The nanobody covered a largely nonpolar patch on a 3D domain-containing protein from Chloroflexota. Most of this surface was made of loops, with a few strand residues alongside, and it offered small or aliphatic side chains and exposed backbone groups.

Target sequence: MGYGTRVVVRQLQTGSGVVEYWRVFRMLATSYSASTAGVSPGASYYGRTATGIPMRDGIVAVDPRVISLGTNVYVPGYGLGLAADTGSAIKGKRIDLGYSDEHLRLWYSWVDVYLLTPVPDQINYLGP

Starting nanobody: EVQLVESGGGLVQAGGSLRLSCVASGIDVSTGVFAWYRQPPGNERDWVATIINGFTAYADSVKGRFTVSRDNAKNTLYLQMNSLEPEDTATYYCWDYYYDIWGQGTLVTVSS

Modelled complex:
Amino acid sequence: MGYGTRVVVRQLQTGSGVVEYWRVFRMLATSYSASTAGVSPGASYYGRTATGIPMRDGIVAVDPRVISLGTNVYVPGYGLGLAADTGSAIKGKRIDLGYSDEHLRLWYSWVDVYLLTPVPDQINYLGP
Amino acid sequence: EVQLVESGGGLVQAGGSLRLSCVASGIDVSTGVFAWYRQPPGNERDWVATIINGFTAYADSVKGRFTVSRDNAKNTLYLQMNSLEPEDTATYYCWDYYYDIWGQGTLVTVSS
Repeated sequence: MGYGTRVVVRQLQTGSGVVEYWRVFRMLATSYSASTAGVSPGASYYGRTATGIPMRDGIVAVDPRVISLGTNVYVPGYGLGLAADTGSAIKGKRIDLGYSDEHLRLWYSWVDVYLLTPVPDQINYLGP
Repeated sequence: EVQLVESGGGLVQAGGSLRLSCVASGIDVSTGVFAWYRQPPGNERDWVATIINGFTAYADSVKGRFTVSRDNAKNTLYLQMNSLEPEDTATYYCWDYYYDIWGQGTLVTVSS
């Protein structure tokens, strides 16, 4: 039980309803899809994320030391996301917003990333 | 010394159930990212399910029939497979994200 760490759960009104969040990061956002990952469409690993979950709208790549894999996020303008991928360039306060190939939109800007409940048992970003 | 060992495979009739086990050594299954994959005969390895801490995700072909769970005391991951069909016939592998390591696999054969 992490008694030394205290968070306040807050609500955010979005266009698709209310979400509950416990932290907000300012992060540099880019975007990607299976086709932009540098892998040929015929390759057996085309469209696979680091966690094995197939790439689709709503998958985001994160640095797991900052945002734990399995965390749900909300990014204004993008929508709901699941931290289920990583990348060699996705370190620190950087997030890569995933899309299916046909829905890909260009992102290159600093965004607010709301970390949604549930709060993880251990908050790793405060460590090394 | 990091190792994953699958077991529990075998021959089962369509409609039956099996529970696969993945015993981990040198890795703590209570945290981290683990997945089950399967390789049907003569085909590529397909993703089945992922467990990330308290989150689980499933391939569409197995949703509602397969469940991933873990027993932290035994350092073991499970794949409960219900309502099995012949198309579920495959060698099943567990996988660890952090070390990028696979078990040796366990064969499941579903007869019609």

Numbering runs sequentially along each chain and follows no antibody scheme. The patch included the target's loop from Ala50 to Pro54, along with Leu69, Gly70, Leu82 and Thr86. The binder met it with Val33 in CDR1, framework Trp47, Thr50, Ile52, Phe55 and Ala57 in CDR2, and Tyr97 in CDR3.

All structures and effects described here were computed, and none was confirmed by experiment. Each design was compared with the reference, the best sequence up to that point, which was initially the starting nanobody.

## Design 1: T50D, F55Y

Predicted affinity for the T50D/F55Y variant fell sharply. The binder's Thr50 had hydrogen-bonded to the backbone of target Thr51 and packed against Thr51 and Ile53, while its Phe55 lay on target Ile53 and Leu82. The variant had no reliable pose. Burying a carboxylate and an extra hydroxyl on this nonpolar surface may have been costly.

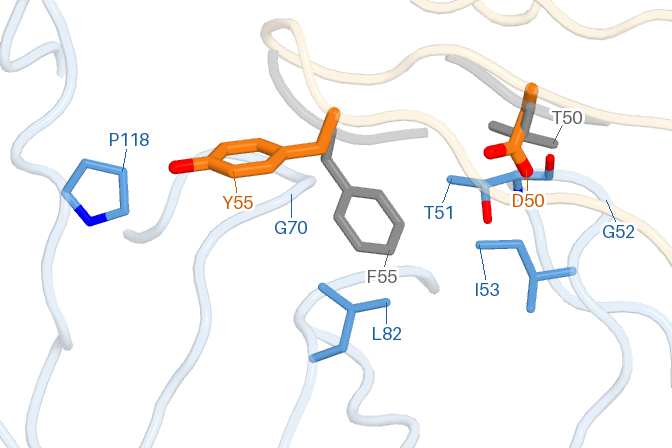
T50D and F55Y laid on the reference pose, with old side chains gray, new ones orange, and target residues, including Thr51, Ile53 and Leu82, blue. Here and below, any dashes link polar atoms that lie close in one sampled model; the description keeps to bonds found in a majority of the models.

## Design 2: T50S, W95R

In the T50S/W95R variant, the binder's modelled hold on the target was much weaker. Serine kept the hydroxyl of binder Thr50 but lacked its methyl group. Arginine brought charge to CDR3, where Trp95 had only grazed target Ala50. No dependable complex emerged, and either substitution could have been responsible.

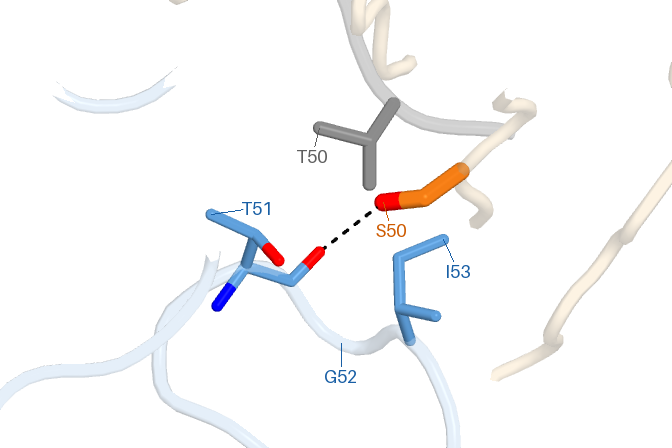
T50S beside target Thr51, Gly52 and Ile53.

## Design 3: I52V, Y97F

With I52V and Y97F, interaction with the target was predicted to be strongly disfavoured. The binder's Ile52 had rested on target Thr51, Leu69 and Gly70, and its Tyr97 had packed on Ala50 and Leu69 while hydrogen-bonding to Thr86. Valine shortened one side chain and phenylalanine removed the other's hydroxyl, but the uncertain pose left their effects unresolved.

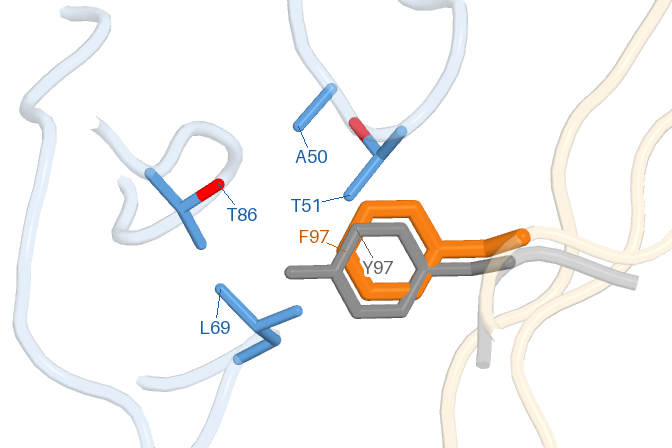
Y97F with target Ala50, Thr51, Leu69 and Thr86.

## Design 4: I52Y, Y97T

The I52Y/Y97T variant's computed affinity decreased greatly, and its placement was uncertain. Tyrosine may have been too bulky for the binder's position 52, next to target Thr51 and Leu69. Threonine at binder position 97 offered a hydroxyl but probably lacked the reach to cover target Ala50 and Leu69.

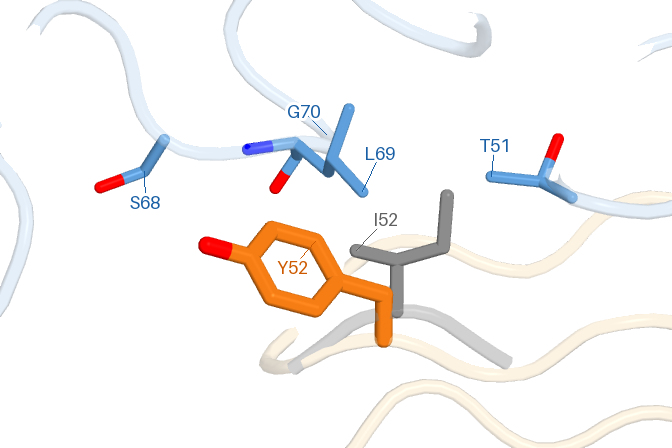
I52Y on the reference pose, near target Thr51, Leu69 and Gly70.

## Design 5: F55Y, W95F

Predicted affinity for the F55Y/W95F variant dropped steeply. Both binder positions stayed aromatic, yet no convincing pose was found. One substitution added a hydroxyl to the ring facing target Ile53 and Leu82, and the other shrank a residue at the margin of the interface. The old contacts did not explain so large an effect.

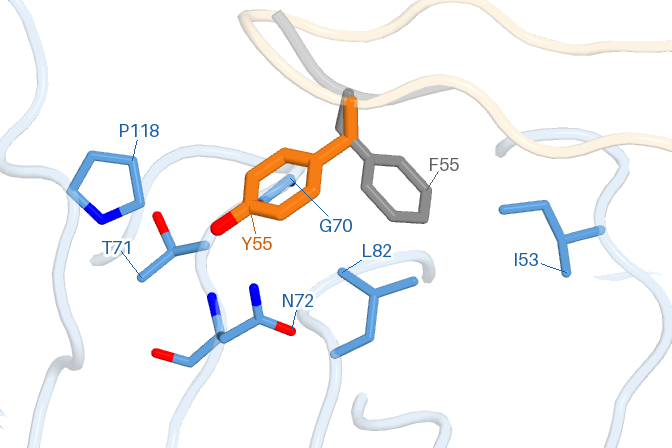
F55Y on the reference pose, near target Ile53, Asn72 and Leu82.

## Design 6: T50Y, F55I

In the T50Y/F55I variant, the binder's expected grip was far weaker, with no settled pose. A tyrosine ring could hardly reproduce the short-range bond from binder Thr50 to the backbone of target Thr51. Isoleucine kept binder position 55 nonpolar but changed the shape presented to target Ile53 and Leu82.

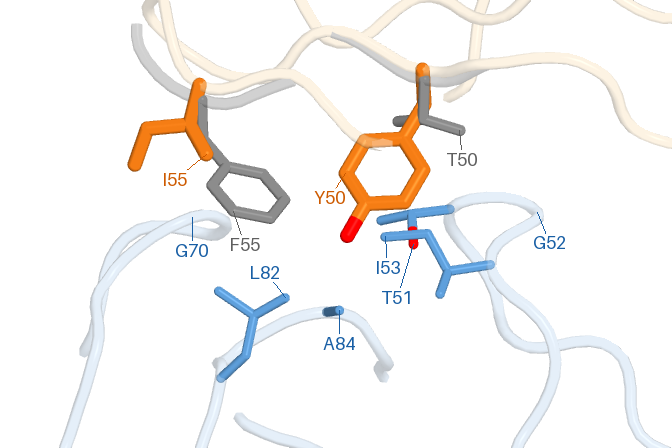
T50Y and F55I on the reference pose, near target Thr51, Ile53 and Leu82.

## Design 7: I52V, Y97D

Under I52V and Y97D, modelled interaction with the target was heavily disfavoured. Aspartate placed a charge where the binder's Tyr97 ring had covered target Ala50 and Leu69, a plausible desolvation penalty. However, the complex could not be placed reliably, and I52V had also accompanied the loss in design 3.

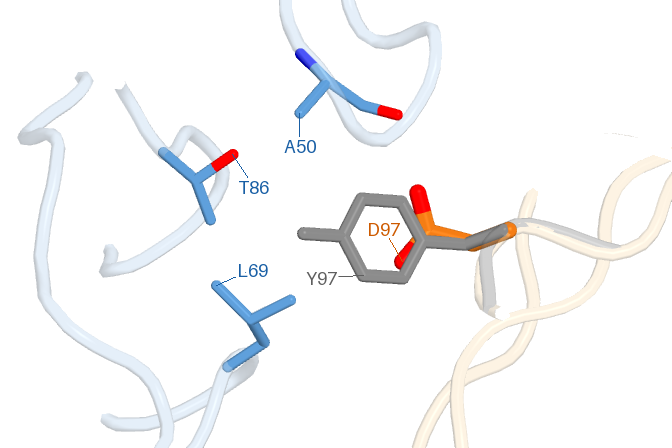
Y97D on the reference pose, near target Ala50, Leu69 and Thr86.

## Design 8: V33P, Y97Q

The V33P/Y97Q variant's predicted affinity decreased sharply. The binder's Val33 had packed on target Thr51 and Leu69, and Tyr97 had shared the latter contact. Proline restricts the backbone and glutamine is flexible and polar, so both supports on target Leu69 may have suffered. No trustworthy pose was available to check this.

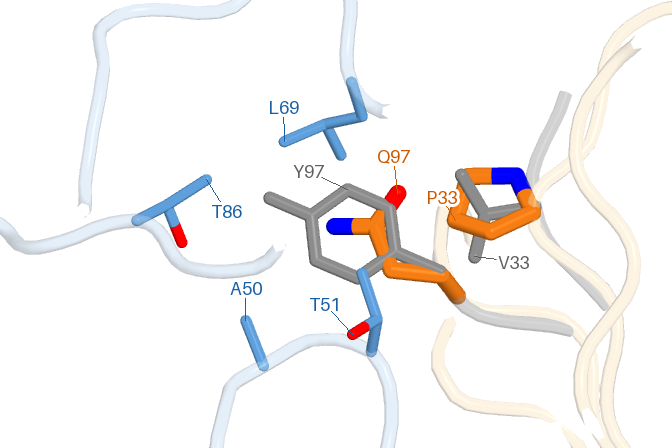
V33P and Y97Q on the reference pose, near target Ala50, Thr51 and Leu69.

## Design 9: I52F, F55Y

Computed affinity for the I52F/F55Y variant went down greatly, and the pose was unreliable. A rigid ring replaced binder Ile52 against target Thr51, Leu69 and Gly70, and may have crowded CDR2. F55Y had now appeared in three poor designs, though always with a second substitution.

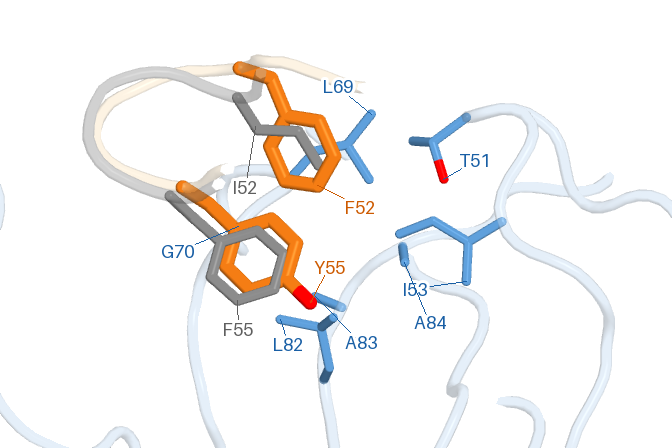
I52F and F55Y with target Thr51, Ile53, Leu69 and Leu82.

## Design 10: I52A, W95F

In the I52A/W95F variant, the binder's predicted hold was weaker. Alanine removed most of the binder side chain that had touched target Thr51, Leu69 and Gly70, while phenylalanine trimmed Trp95. The pose was again doubtful, and the contacts did not explain why this loss was milder than the earlier ones.

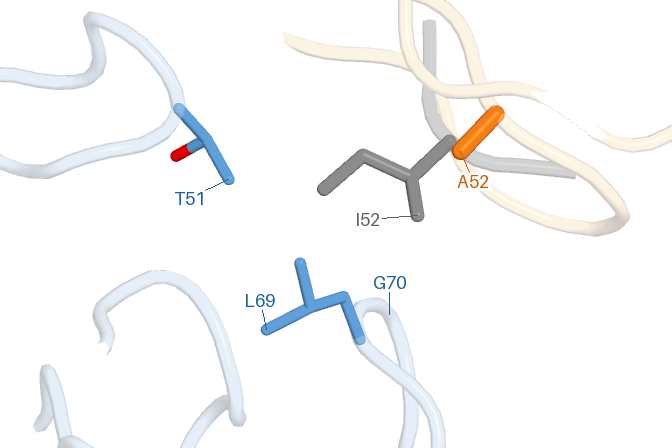
I52A on the reference pose, near target Thr51, Leu69 and Gly70.

## Design 11: I52L, F55S

With I52L and F55S, interaction with the target was predicted to be favoured. The binder's Leu52 packed on target Gly70 and Ala84, in place of isoleucine's contacts with Thr51, Leu69 and Gly70. Binder Ser55 gave up the ring's packing on target Ile53 and Leu82 and hydrogen-bonded to the Gly70 backbone. Elsewhere, binder Tyr97 lost its bond to target Thr86.

Because glycine leaves its backbone accessible, a small neighbour may have let CDR2 settle closer, although neither substitution was isolated. This design became the reference, carrying both forward.

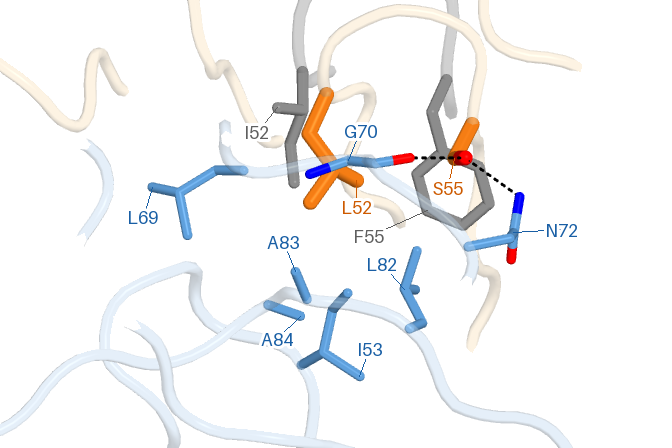
I52L and F55S with target Ile53, Gly70, Leu82 and Ala84.

## Design 12: T50G, Y98F

The T50G/Y98F variant's modelled affinity decreased steeply, leaving no credible pose. Glycine erased the binder side chain that had bonded to the target's Thr51 backbone and packed on Ile53. Binder Tyr98, in CDR3, had made no consistent target contact, so T50G seemed the likelier cause.

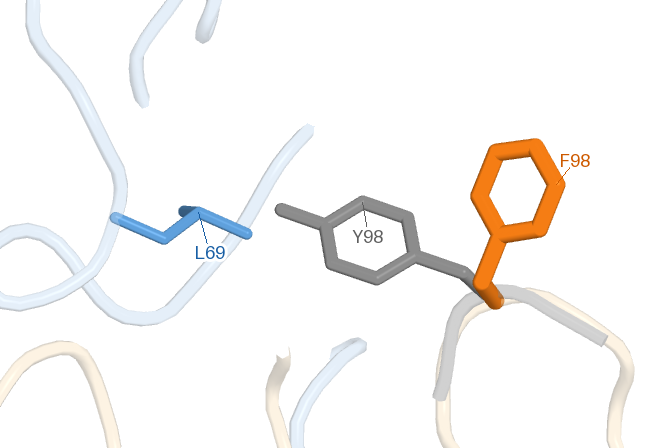
Y98F on the reference pose, near target Leu69.

## Design 13: T50F, S55D

Predicted affinity for the T50F/S55D variant fell a long way. The binder's Thr50 and Ser55 had bonded to the target backbone at Thr51 and Gly70, respectively. Neither phenylalanine nor ionized aspartate can donate a side-chain hydrogen bond, so both links may have been lost. The pose was too uncertain to tell.

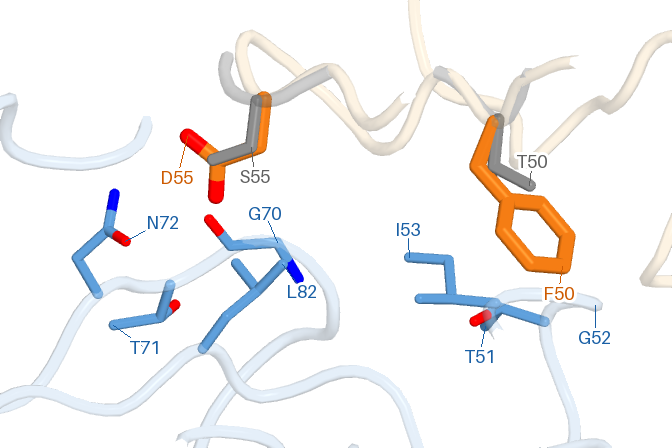
T50F and S55D on the reference pose, near target Thr51, Ile53 and Gly70.

## Design 14: A57Y, W95L

In the A57Y/W95L variant, the binder's computed hold was much weaker, and no clear pose formed. Binder Ala57 had sat against target Ile53, perhaps with too little room for tyrosine. Binder Trp95 packed on target Thr51 in this reference, and leucine offered less surface for that contact.

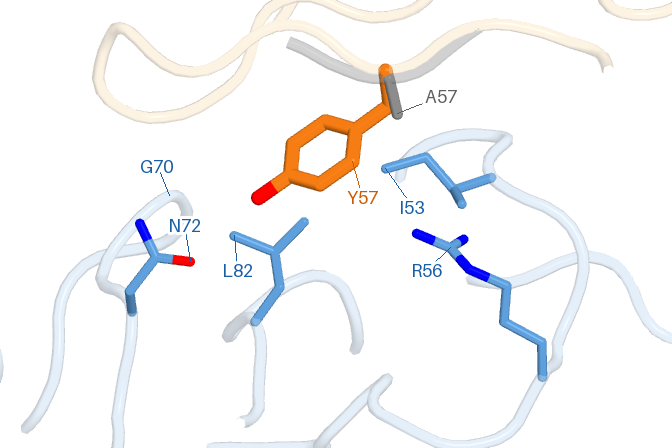
A57Y on the reference pose, near target Ile53, Arg56 and Leu82.

## Design 15: V33A, Y97I

Under V33A and Y97I, predicted interaction with the target was strongly disfavoured. The binder's Val33 had touched target Thr51 and Leu69, and its Tyr97 had touched Ala50 and Leu69. Both replacements were nonpolar but smaller, suggesting that hydrophobicity alone was insufficient, though no secure pose supported that reading.

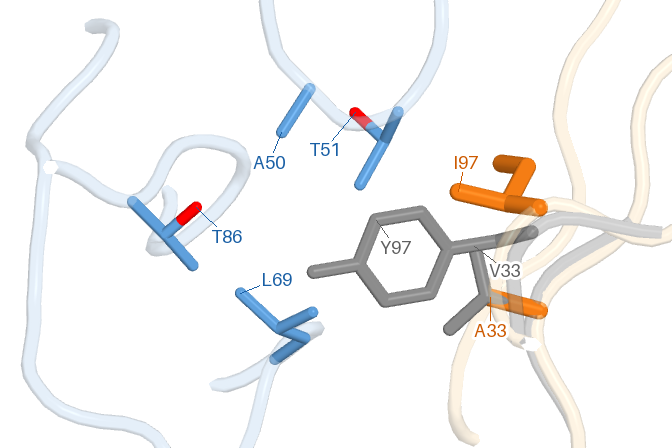
V33A and Y97I on the reference pose, near target Ala50, Thr51 and Leu69.

## Design 16: S55G, Y97F

The S55G/Y97F variant's expected affinity decreased greatly. The binder's Phe97 packed on target Ala50 and Leu69 just as tyrosine had. Binder Gly55, however, lost serine's bond to target Gly70 and made no lasting contact. This pointed to S55G, which may also have loosened the CDR2 loop.

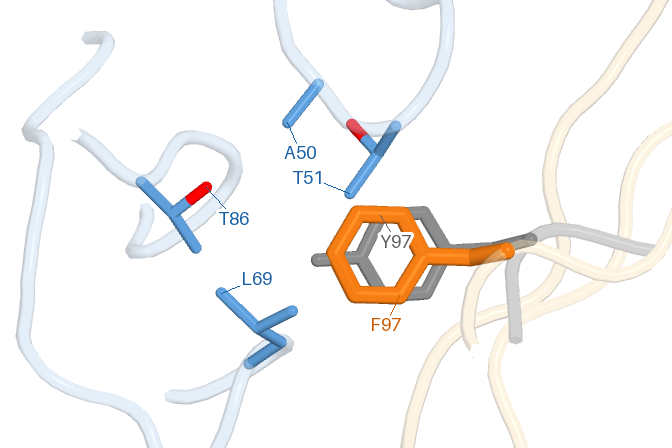
Y97F among target Ala50, Thr51, Leu69 and Thr86.

## Design 17: N53V, S55P

Predicted affinity for the N53V/S55P variant went up. In the binder's CDR2, Asn53 had packed on target Gly70, whereas Val53 only brushed Leu69 and Gly70. Binder Pro55 replaced serine's hydrogen bond with packing on Gly70. Binder Thr50 and Leu52 both regained packing on target Thr51, and Leu52 left Ala84.

The hydrogen bond at binder position 55 was therefore dispensable in this setting. Proline may have steadied the loop while keeping a compact contact, but valine's share was unknown. Both substitutions passed into the new reference.

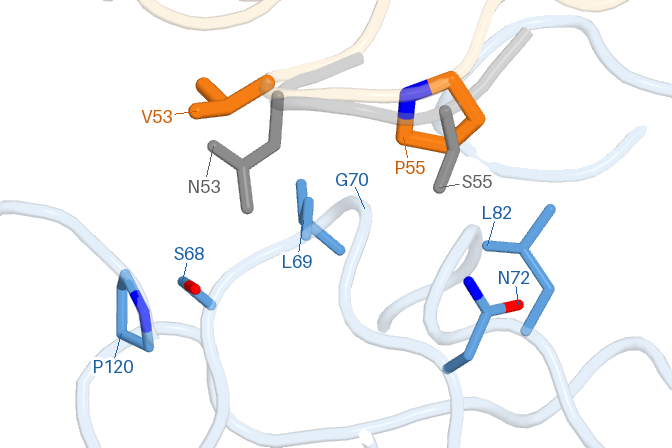
N53V and S55P with target Ser68, Leu69, Gly70 and Asn72.

## Design 18: V53H, Y97F

In the V53H/Y97F variant, the binder's modelled hold on the target was stronger. Where valine had made only glancing contact, binder His53 packed on target Leu69, and the two backbones formed a hydrogen bond. Binder Phe97 gave up the bond to target Thr86, which had reappeared in the reference, but added Thr51 to its packing on Ala50 and Leu69. Binder Leu52 also gained target Ile53 and Leu69.

Since Y97F had featured in two poor designs, its effect probably depended on the accompanying CDR2 sequence. This variant became the reference, with both substitutions retained.

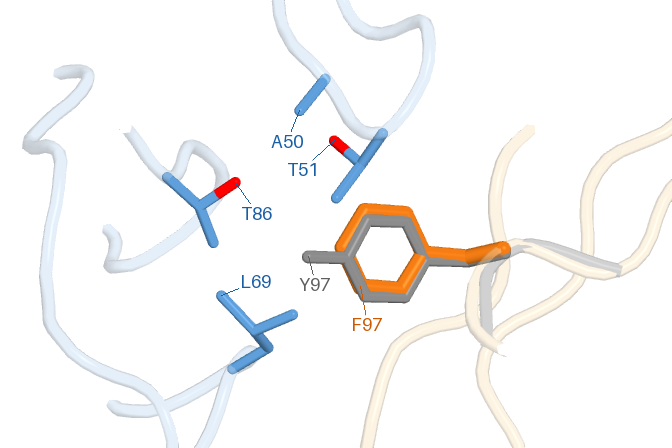
Y97F against target Ala50, Thr51, Leu69 and Thr86.

## Design 19: P55N, W95M

With P55N and W95M, computed interaction with the target was heavily disfavoured. The binder's Pro55 had packed on target Gly70, and its Trp95 on Thr51. Two rigid rings gave way to flexible side chains, possibly loosening both CDR2 and CDR3. No reliable pose resulted, and the reference stood.

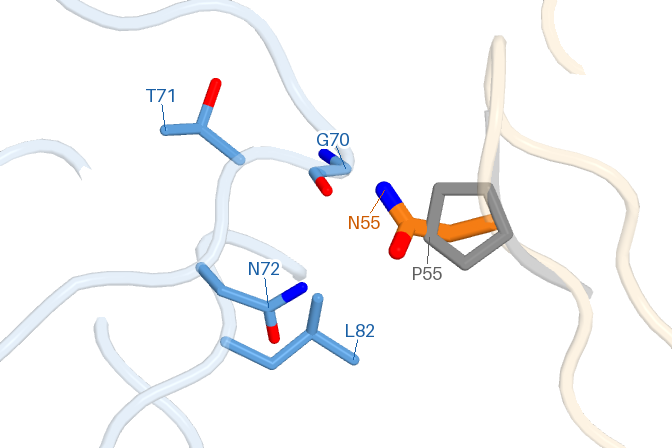
P55N on the reference pose, near target Gly70, Asn72 and Leu82.

## The resulting interface

Design 18 was the best overall. It carried I52L, N53H, F55P and Y97F relative to the start, with much higher predicted affinity and a confidently modelled interface.

Final nanobody: EVQLVESGGGLVQAGGSLRLSCVASGIDVSTGVFAWYRQPPGNERDWVATILHGPTAYADSVKGRFTVSRDNAKNTLYLQMNSLEPEDTATYYCWDFYYDIWGQGTLVTVSS

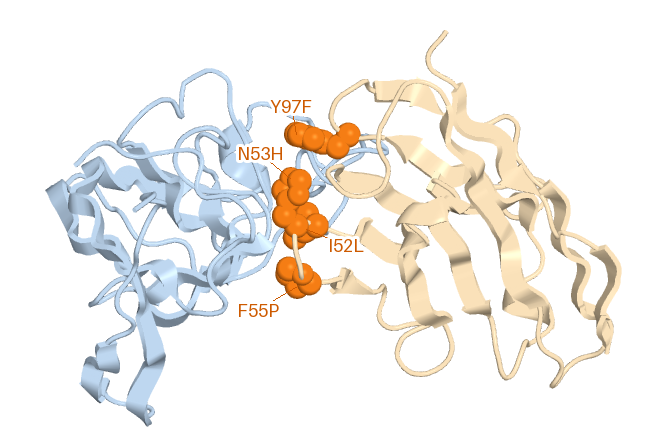
The whole final complex, with the target pale blue, the binder pale orange and the substituted side chains as orange spheres.

The predictions favoured close nonpolar packing secured by hydrogen bonds to the target's backbone. At the centre, binder position 52 did best with leucine, which reached target Thr51, Ile53, Leu69, Gly70 and Leu82. Binder Thr50 supplied a small donor for the Thr51 backbone, and His53 paired its backbone with that of Leu69. Binder position 55 favoured a compact residue touching target Gly70, first serine and then proline. Position 97 favoured an aromatic ring over target Ala50, Thr51 and Leu69, and its hydroxyl was not essential.

Around this core, the favoured binder kept Val33 on target Leu69, Ala57 on Ile53, and Trp95 on Thr51. Its Trp47, never varied, covered target Gly52 to Pro54.

The predictions argued against replacing binder Thr50 or Trp95, putting rings at 52 or 57, shrinking 33 or 52, placing glycine at 55, and bringing charge onto the patch. Because substitutions always came in pairs, these cautions were firmer for the tested combinations than for any single residue.